# Shaping a helical minibinder against a DUF4180 protein

The starting design was a helical minibinder of 79 residues that had no well-defined position on its target, a DUF4180 domain-containing protein. All structures and shifts in binding described here were computed, not measured.

Target sequence: MQAIEKNGIRYVSGIKGSKLIEKESDVNLVMEAAYEKDADRAMLYKENLPAEFTKLASGQAGMVLHKFMTYRMKLAVVVDKEDTEKGKFAEMVTEVNMHNNLFHVFTESETAEEWLVKEN

Starting binder sequence: MSERIRRLFRLMQRAIKELIRRGDPDNAYLLYFYKFAILEIIDDDDDDDDDDDEEEEDEEIEELLESFLEMYEEFRRRQ

Co-folded model of the target and the binder:
């Protein structure tokens, strides 16, 4: 994982093409990397997450987000545009982006970074 | 869908509404993942009139409900 600082705010970012989280214990490694770099925020790409992350019935999105909420780490997830256009994952994204302050889903890393480095 | 699962689904919806009413929307919207996951299983099945669904679908829903209940009890203890 890579530490990035913008506007005086640090976050850790996954590297595109790398699988970081396949099982629950892998989330702990992400948390350790963030704490080691003095970051309380993370950006993860869909490729960094379990293969069925966007299939809500798999339970993987809930598992990951529960861990991030437990450690109070702000998370931006970058997915494909098609993931936000139809289905239950897309409906959930609409609700989360409107109401949740610790987790948003984006289709571009630039937009995700803008959200991560805002004060509030 | 079994009557037990139907009853647990109603309790889940009530728990989410209670957390929103108490002003705890971040935790309430985290619980929405389990609601949407169950709906995803139900909406992908278009033979609702046929109860040949076997217990695999019910087991998947029960695992999601159990995870929901565990998380909900955690949030309640913090209040």
């Amino acid at each position: 994982m890579q530490a990035i600082e913008k506007n005086g705010i640090r976050y850790v970012s996954g590297i595109k093409g790398s699988k970081l989280i396949e099982k629950e214990s892998d989330v702990n490694l992400v948390m350790e990397a963030a704490y080691e770099k003095d970051a309380d925020r993370a950006m993860l790409y869909k490729e960094n997450l379990p293969a069925e992350f966007t299939k809500l019935a798999s339970g993987q999105a809930g598992m990951v987000l529960h861990k991030f909420m437990t450690y109070r780490m702000k998370l931006a997830v970058v997915v494909d545009k098609e993931d936000t256009e139809k289905g239950k994952f897309a409906e959930m994204v609409t609700e989360v982006n409107m109401h949740n302050n610790l987790f948003h889903v984006f289709t571009e890393s630039e937009t995700a970074e803008e959200w991560l480095v805002k004060e509030n | 869908m079994s009557e037990r699962i139907r009853r647990l689904f109603r309790l889940m919806q009530r728990a989410i509404k209670e957390l929103i009413r108490r002003g705890d929307p971040d935790n309430a919207y985290l619980l929405y993942f389990y609601k949407f996951a169950i709906l995803e299983i139900i909406d992908d099945d278009d033979d609702d009139d046929d109860d040949d669904d076997e217990e695999e679908e019910d087991e998947e829903i029960e695992e999601l409900l159990e995870s929901f209940l565990e998380m909900y009890e955690e949030f309640r203890r913090r209040q």

Each mutant was made from the running best, initially the starting design, and compared with it. All changes were in the binder.

## The binder's second helix

Once aspartate stood in place of Glu40, predicted affinity was lower. The change kept the negative charge but shortened its reach by one carbon. Neither design could be placed reliably on the target, so no contact explained the loss.

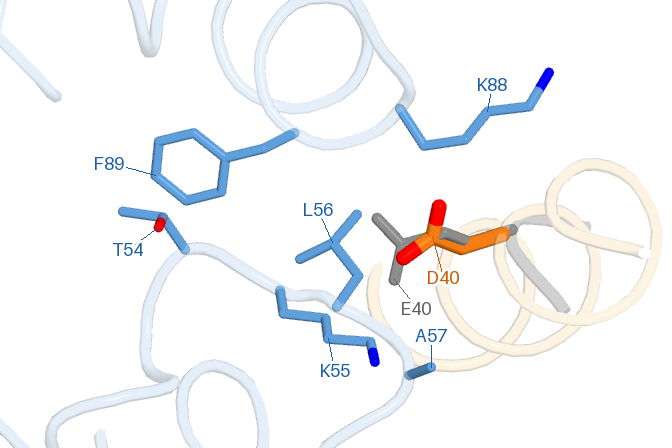
Aspartate in place of Glu40 near target Lys55, Leu56, Ala57 and Lys88, with the old side chain gray, the new one orange and target residues blue. Throughout, dashed lines are the polar contacts of just the one model drawn; only those that persist from model to model count as bonds in the text.

For glutamate in place of Asp26, lysine in place of Ala37 and glutamate in place of Asp43, the model indicated impaired binding. Two acids grew longer, and a small side chain became long and positive. The binder's position remained uncertain, leaving the cause open, and the starting design was kept.

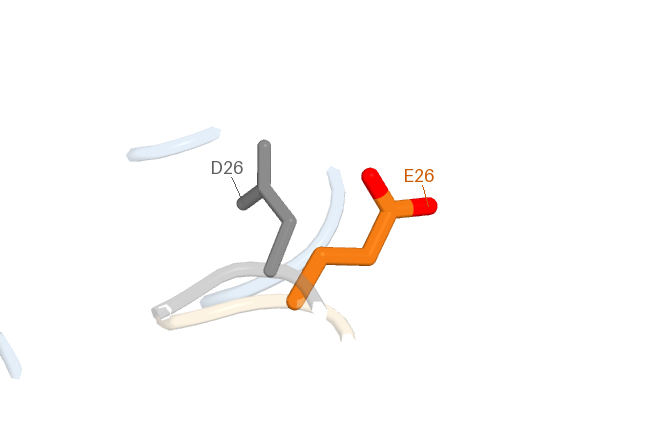
Glutamate in place of Asp26, with the old binder laid onto the new pose and no target residue close enough to draw.

In the mutant with leucine in place of Phe36 and glutamate in place of Asp43, predicted recognition of the target was better. A defined complex emerged, in which Leu36 lay against target Leu56, Glu91 and Met92, while Glu43 formed a salt bridge with target Lys88. Leucine may have fitted this partly nonpolar patch more easily than a rigid ring, and glutamate may have reached the lysine more readily than aspartate. Neither change was tested alone, and Glu43 had also appeared in the preceding, poorer mutant. Both were carried forward in the new running best.

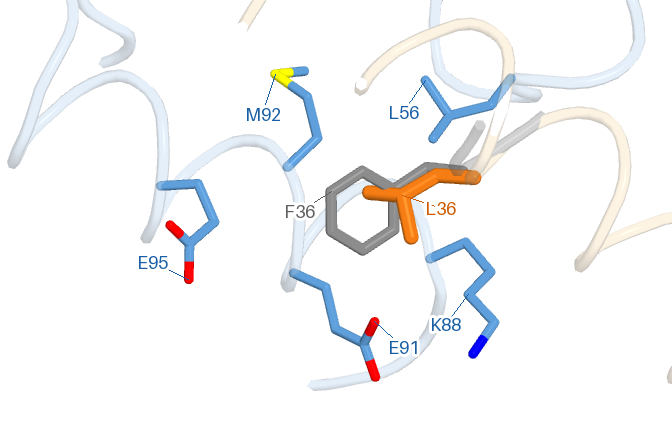
Leucine in place of Phe36, beside target Leu56, Lys88, Glu91 and Met92.

## The middle of the second helix and its neighbors

Relative to the running best, glycine in place of Asp26, tryptophan in place of Phe33 and tyrosine in place of Glu40 were predicted to disfavor complex formation strongly. Phe33 had nestled among target Ala61, Leu65, Met92, Val96 and Phe103, and Glu40 had hydrogen-bonded to the backbone of target Leu56 and Ala57. The mutant had no settled position. Bulky rings may have crowded these sites, or glycine may have loosened the helix beside target Asn100.

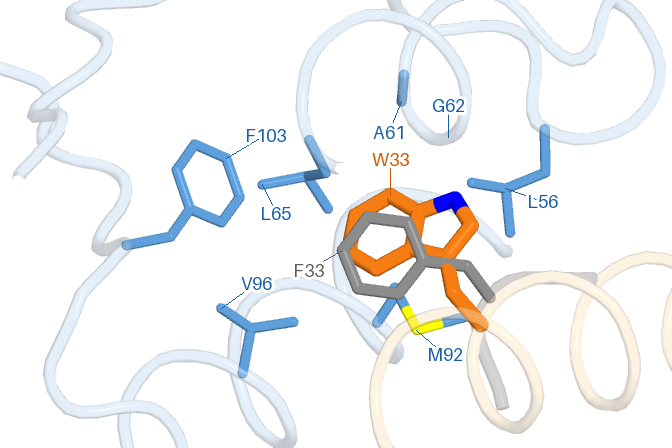
Tryptophan in place of Phe33, among target Ala61, Leu65, Met92, Val96 and Phe103.

With methionine in place of Ile41, affinity was expected to be far lower. Ile41 had rested on target Ala57, and this change alone left the binding arrangement unresolved. Both side chains are hydrophobic, so the compact, branched shape of isoleucine probably mattered.

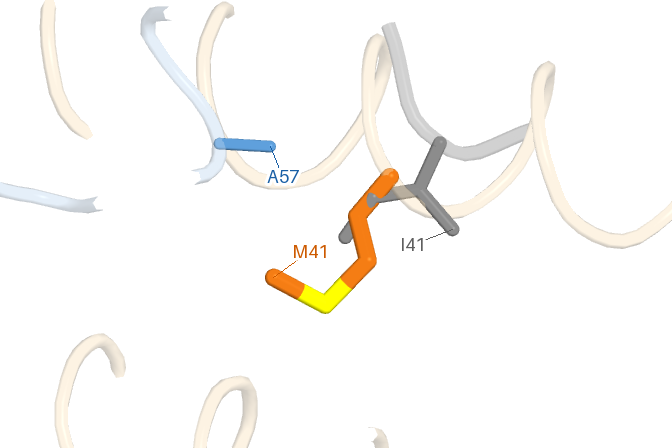
Methionine in place of Ile41, next to target Ala57.

Modelling glutamate in place of Leu36, tryptophan in place of Leu39 and threonine in place of Glu74 gave severely impaired binding. Leu39 had only grazed target Lys88, while Glu74, on the third helix, had hydrogen-bonded to target His66. No dependable complex remained. An acid at binder position 36 would plausibly suit neither the target's oily Leu56 and Met92 nor its negative Glu91, though the other changes may have contributed.

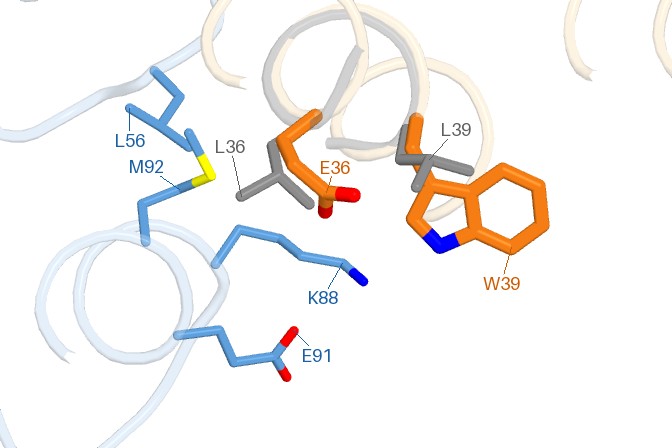
Glutamate in place of Leu36 and tryptophan in place of Leu39, with target Leu56, Lys88, Glu91 and Met92.

In the mutant with phenylalanine in place of Leu30, asparagine in place of Glu40 and glutamine in place of Glu74, computed recognition was far poorer. Leu30 had fitted against target Gly62, Leu65, His66 and Met69, where a ring may have been too large. The amides also removed negative charges near target Lys88 and His66. The mutant's placement was uncertain, and these effects could not be separated.

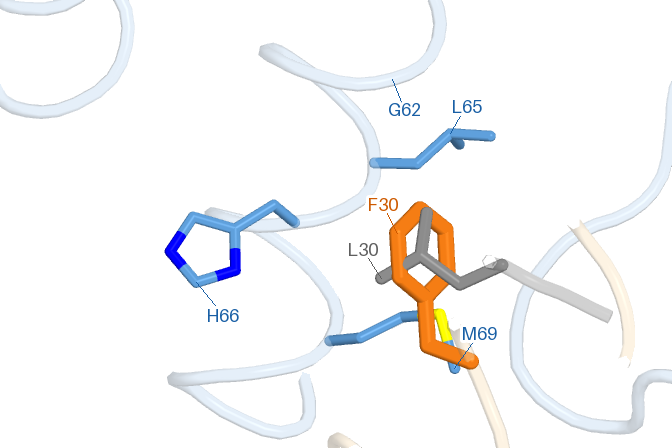
Phenylalanine in place of Leu30, facing target Gly62, Leu65, His66 and Met69.

## The two ends of the second helix

Compared with the running best, proline in place of Asp26 was predicted to disfavor association. Asp26 had touched target Asn100, hydrogen-bonded to it through its own backbone, and also bonded to the backbone of target Asn101. Proline lacks both a polar side chain and a backbone amide hydrogen, and it restricts backbone geometry. Some combination of these may explain why the binder lost its defined position.

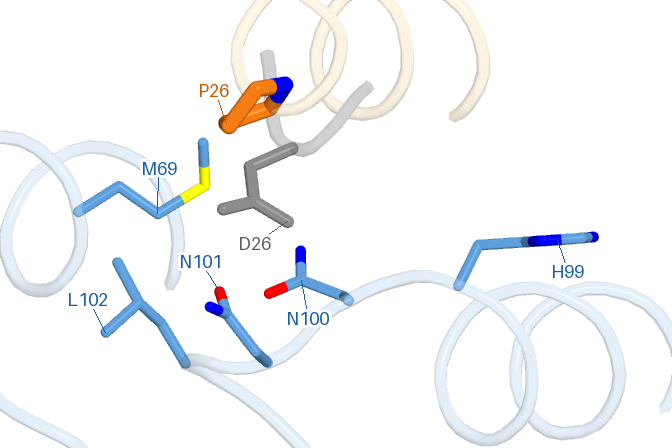
Proline in place of Asp26, near target Met69, His99, Asn100 and Asn101.

Once the sequence held glutamate in place of Asp26 and methionine in place of Glu40, predicted affinity fell steeply. Glu40 had lain against target Lys55, Leu56 and Lys88 while bonding to the nearby target backbone, a setting well suited to a carboxylate. Methionine has similar reach but is uncharged and accepts hydrogen bonds poorly. That may have helped unsettle the complex, although neither change was isolated.

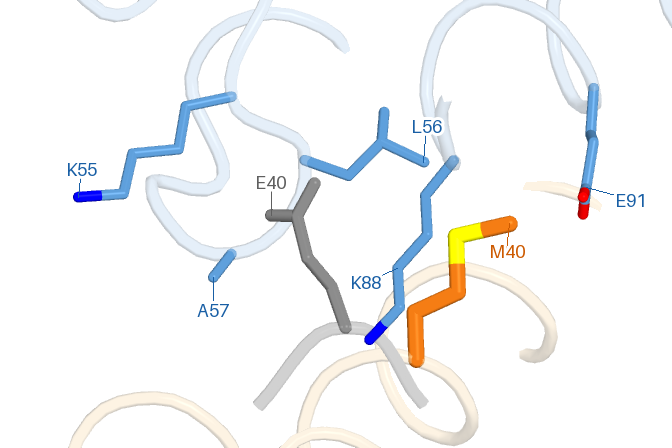
Methionine in place of Glu40, with target Lys55, Leu56, Ala57 and Lys88.

For valine in place of Asp26, tryptophan in place of Glu43 and leucine in place of Met71, the model reported greatly impaired binding. Tryptophan could not reproduce the salt bridge to target Lys88, valine offered no polar side chain, and leucine reshaped a residue that had leaned on target His66. Without a trustworthy structure, each remained a possible cause.

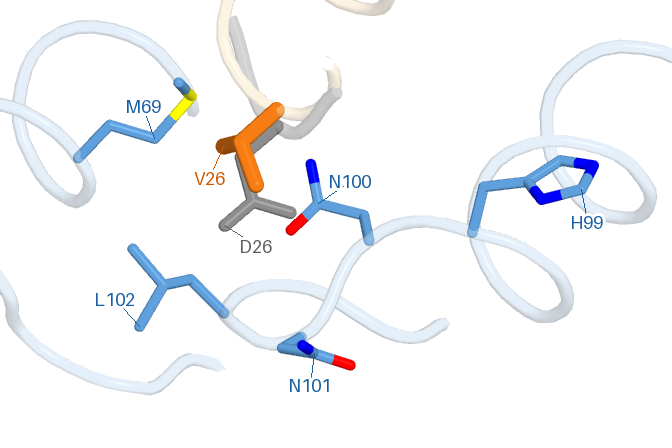
Valine in place of Asp26, near target Met69, Asn100 and Asn101.

In the mutant with phenylalanine in place of Ile41, modelled recognition was much poorer. The contact with target Ala57 gave way to an ill-defined complex, as it had with methionine. Since neither a flexible chain nor an aromatic ring could substitute, the site appeared to select for shape as well as hydrophobicity.

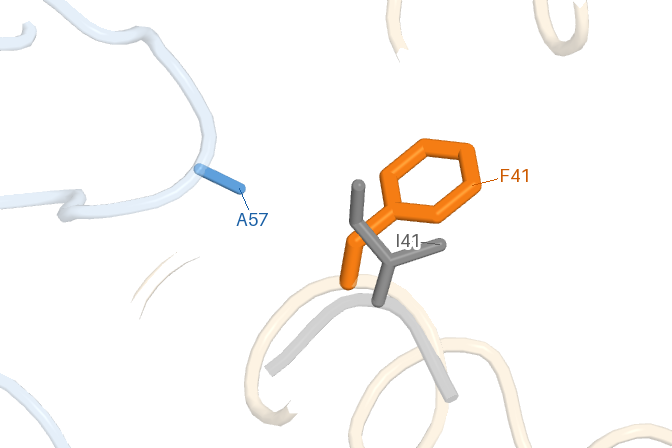
Phenylalanine in place of Ile41, beside target Ala57.

Relative to the running best, tryptophan in place of Asp26 and arginine in place of Glu74 seemed, in the prediction, to disfavor complex formation. The acids that had hydrogen-bonded to target Asn101 and His66 became a large ring and a long cation, and no clear binding position survived. Either bulk or charge reversal could have been responsible.

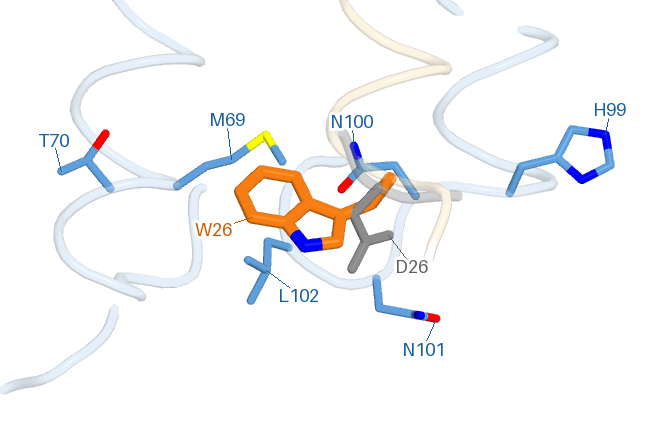
Tryptophan in place of Asp26, with the mutant laid onto the earlier design's pose near target Met69, Thr70, Asn100 and Asn101.

## Across the second and third helices

With leucine in place of Asn27, arginine in place of Tyr29 and tyrosine in place of Phe33, expected affinity was lower. Asn27 had brushed target Met69, and Tyr29 had lain along target Glu95 and His99. The new hydroxyl at binder position 33 may have been costly to bury among nonpolar residues, but the mutant could not be positioned well enough to tell.

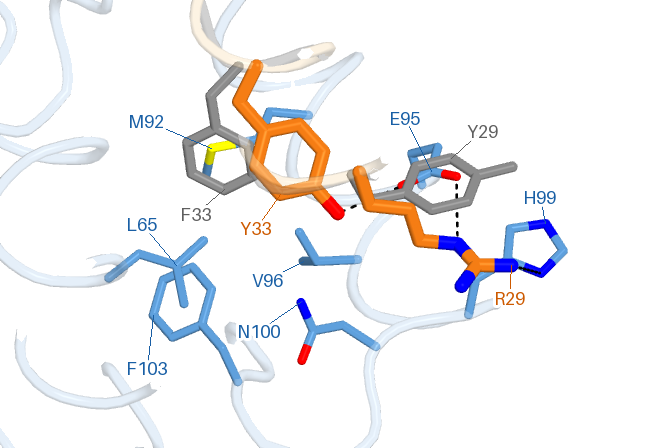
Tyrosine in place of Phe33 and arginine in place of Tyr29, with target Leu65, Met92, Glu95, Val96 and His99.

Model output for isoleucine in place of Asp26 and glutamine in place of Met71 showed essentially unaltered binding. Ile26 met target Met69, whereas Gln71 made no lasting contact. Binder Tyr29 moved from target Glu95 and His99 to Leu65, Met69 and Asn100, and binder Leu30 lost target Leu65. Gains and losses may have balanced, suggesting that Asp26 was not indispensable. Neither change was carried forward.

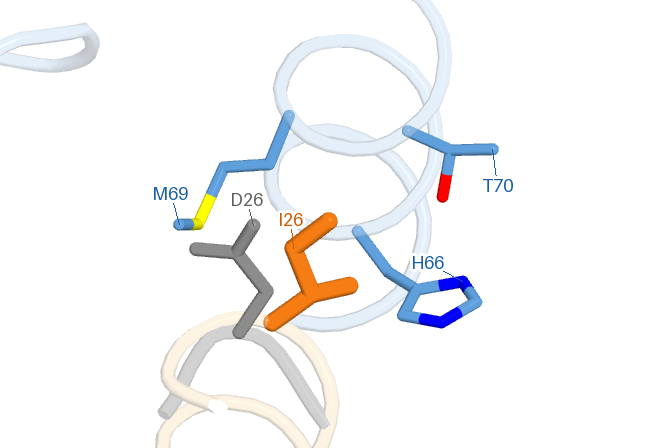
Isoleucine in place of Asp26, with the old binder laid onto the new pose near target His66, Met69 and Thr70.

In the mutant with valine in place of Leu64, predicted recognition was poorer. Leu64 had reached from the third helix to target Ala57, and without it the binder's placement became unreliable. Valine is shorter and less favorable in helices, so it may have lost that contact or weakened the helix presenting it.

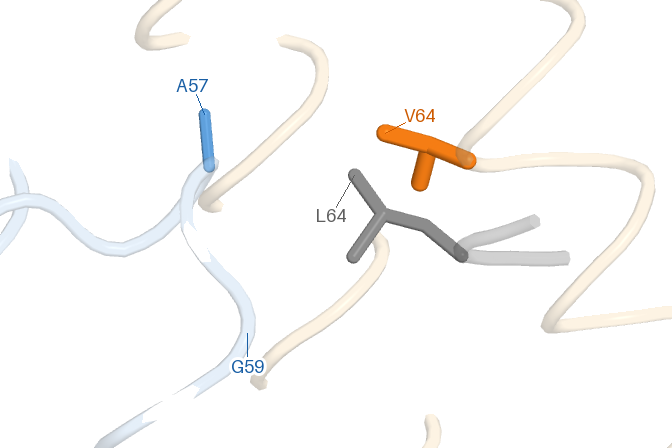
Valine in place of Leu64, near target Ala57 and Gly59.

Against the running best, arginine in place of Tyr29, glycine in place of Ala37 and aspartate in place of Glu74 were predicted to favor complex formation strongly. Yet the changed residues themselves made lighter contact. Arg29 kept target His99 but not Glu95, Gly37 only skimmed target Leu56 and Ala57 where alanine had pressed on Leu56, and Asp74 grazed target His66 without the former hydrogen bond.

Elsewhere, binder Phe33 gained target Glu95, and binder Phe75 gained target His66. Binder Asp26, Leu30 and Tyr32 lost contacts with target Asn101, Met69 and Glu95, respectively. Removing a methyl group may have let the helix settle differently, and arginine may have complemented nearby target acids, but the contacts did not readily explain so large a gain. Arg29 had also occurred in a poorer mutant, and no single change could take the credit. All three entered the running best.

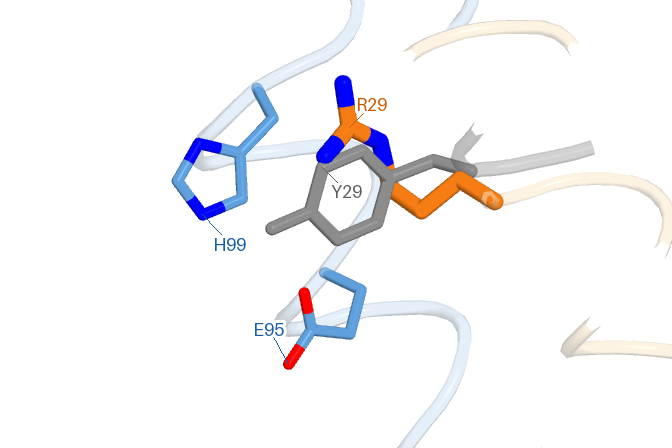
Arginine in place of Tyr29, beside target Glu95 and His99.

Once valine stood in place of Met71, predicted affinity was higher. Val71 still rested on target His66, although binder Phe75 no longer did. Binder Leu30 regained target Met69, binder Tyr34 gained a hydrogen bond to the backbone of target Gly62, and binder Leu36 reached target Lys88. The smaller side chain may have preserved its own contact while letting the second helix sit more snugly. This change was kept.

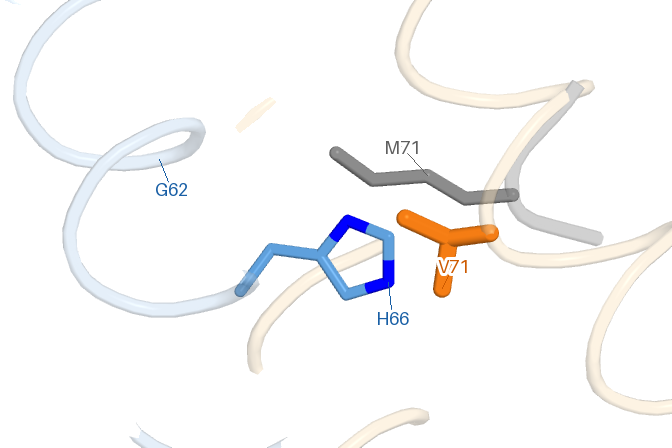
Valine in place of Met71, next to target Gly62 and His66.

## The whole interface

That last mutant was the best design overall, with a confidently modelled interface and far better predicted binding than the start. It carried Arg29, Leu36, Gly37, Glu43, Val71 and Asp74 as its changes.

Final binder sequence: MSERIRRLFRLMQRAIKELIRRGDPDNARLLYFYKLGILEIIEDDDDDDDDDDEEEEDEEIEELLESFLEVYEDFRRRQ

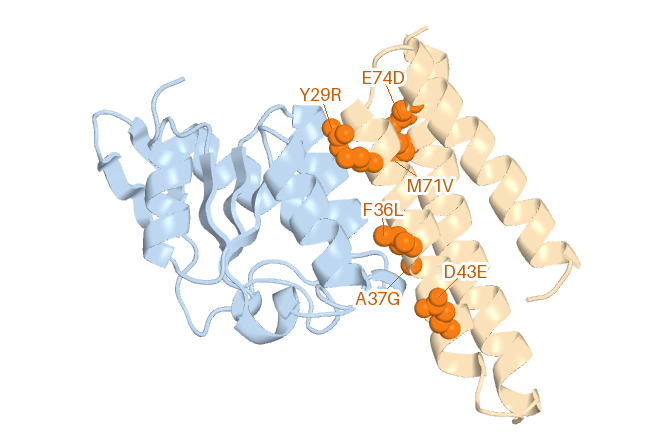
The whole final complex, with the target pale blue, the binder pale orange and side chains that differ from the start as orange spheres.

The predictions favored a binder whose second helix presented a closely fitted hydrophobic face. Binder Leu30 lay against target Gly62, Leu65, His66 and Met69, binder Phe33 against target Leu65, Met92 and Val96, and binder Leu36 against target Leu56. Target Ala57 was best served by the binder's branched Ile41 and, from the third helix, Leu64. Small side chains suited two other binder sites, valine at 71 against target His66 and, at least alongside Arg29 and Asp74, glycine at 37.

Around this face, the favored design offered long acids, with Glu40 bonding to the backbone of target Leu56 and Ala57 and Glu43 pairing with target Lys88. Binder Tyr32 hydrogen-bonded to target Glu91, binder Tyr34 bonded to the backbone of target Gly62 and Met63, and binder Arg29 leaned on target His99.

The predictions argued most directly against methionine or phenylalanine at binder position 41, valine at 64 and proline at 26. Less certainly, because those changes came in groups, they discouraged larger rings at 33, a ring at 30 and an acid at 36. They also favored keeping glutamate at 40, since every mutant that replaced it fared worse.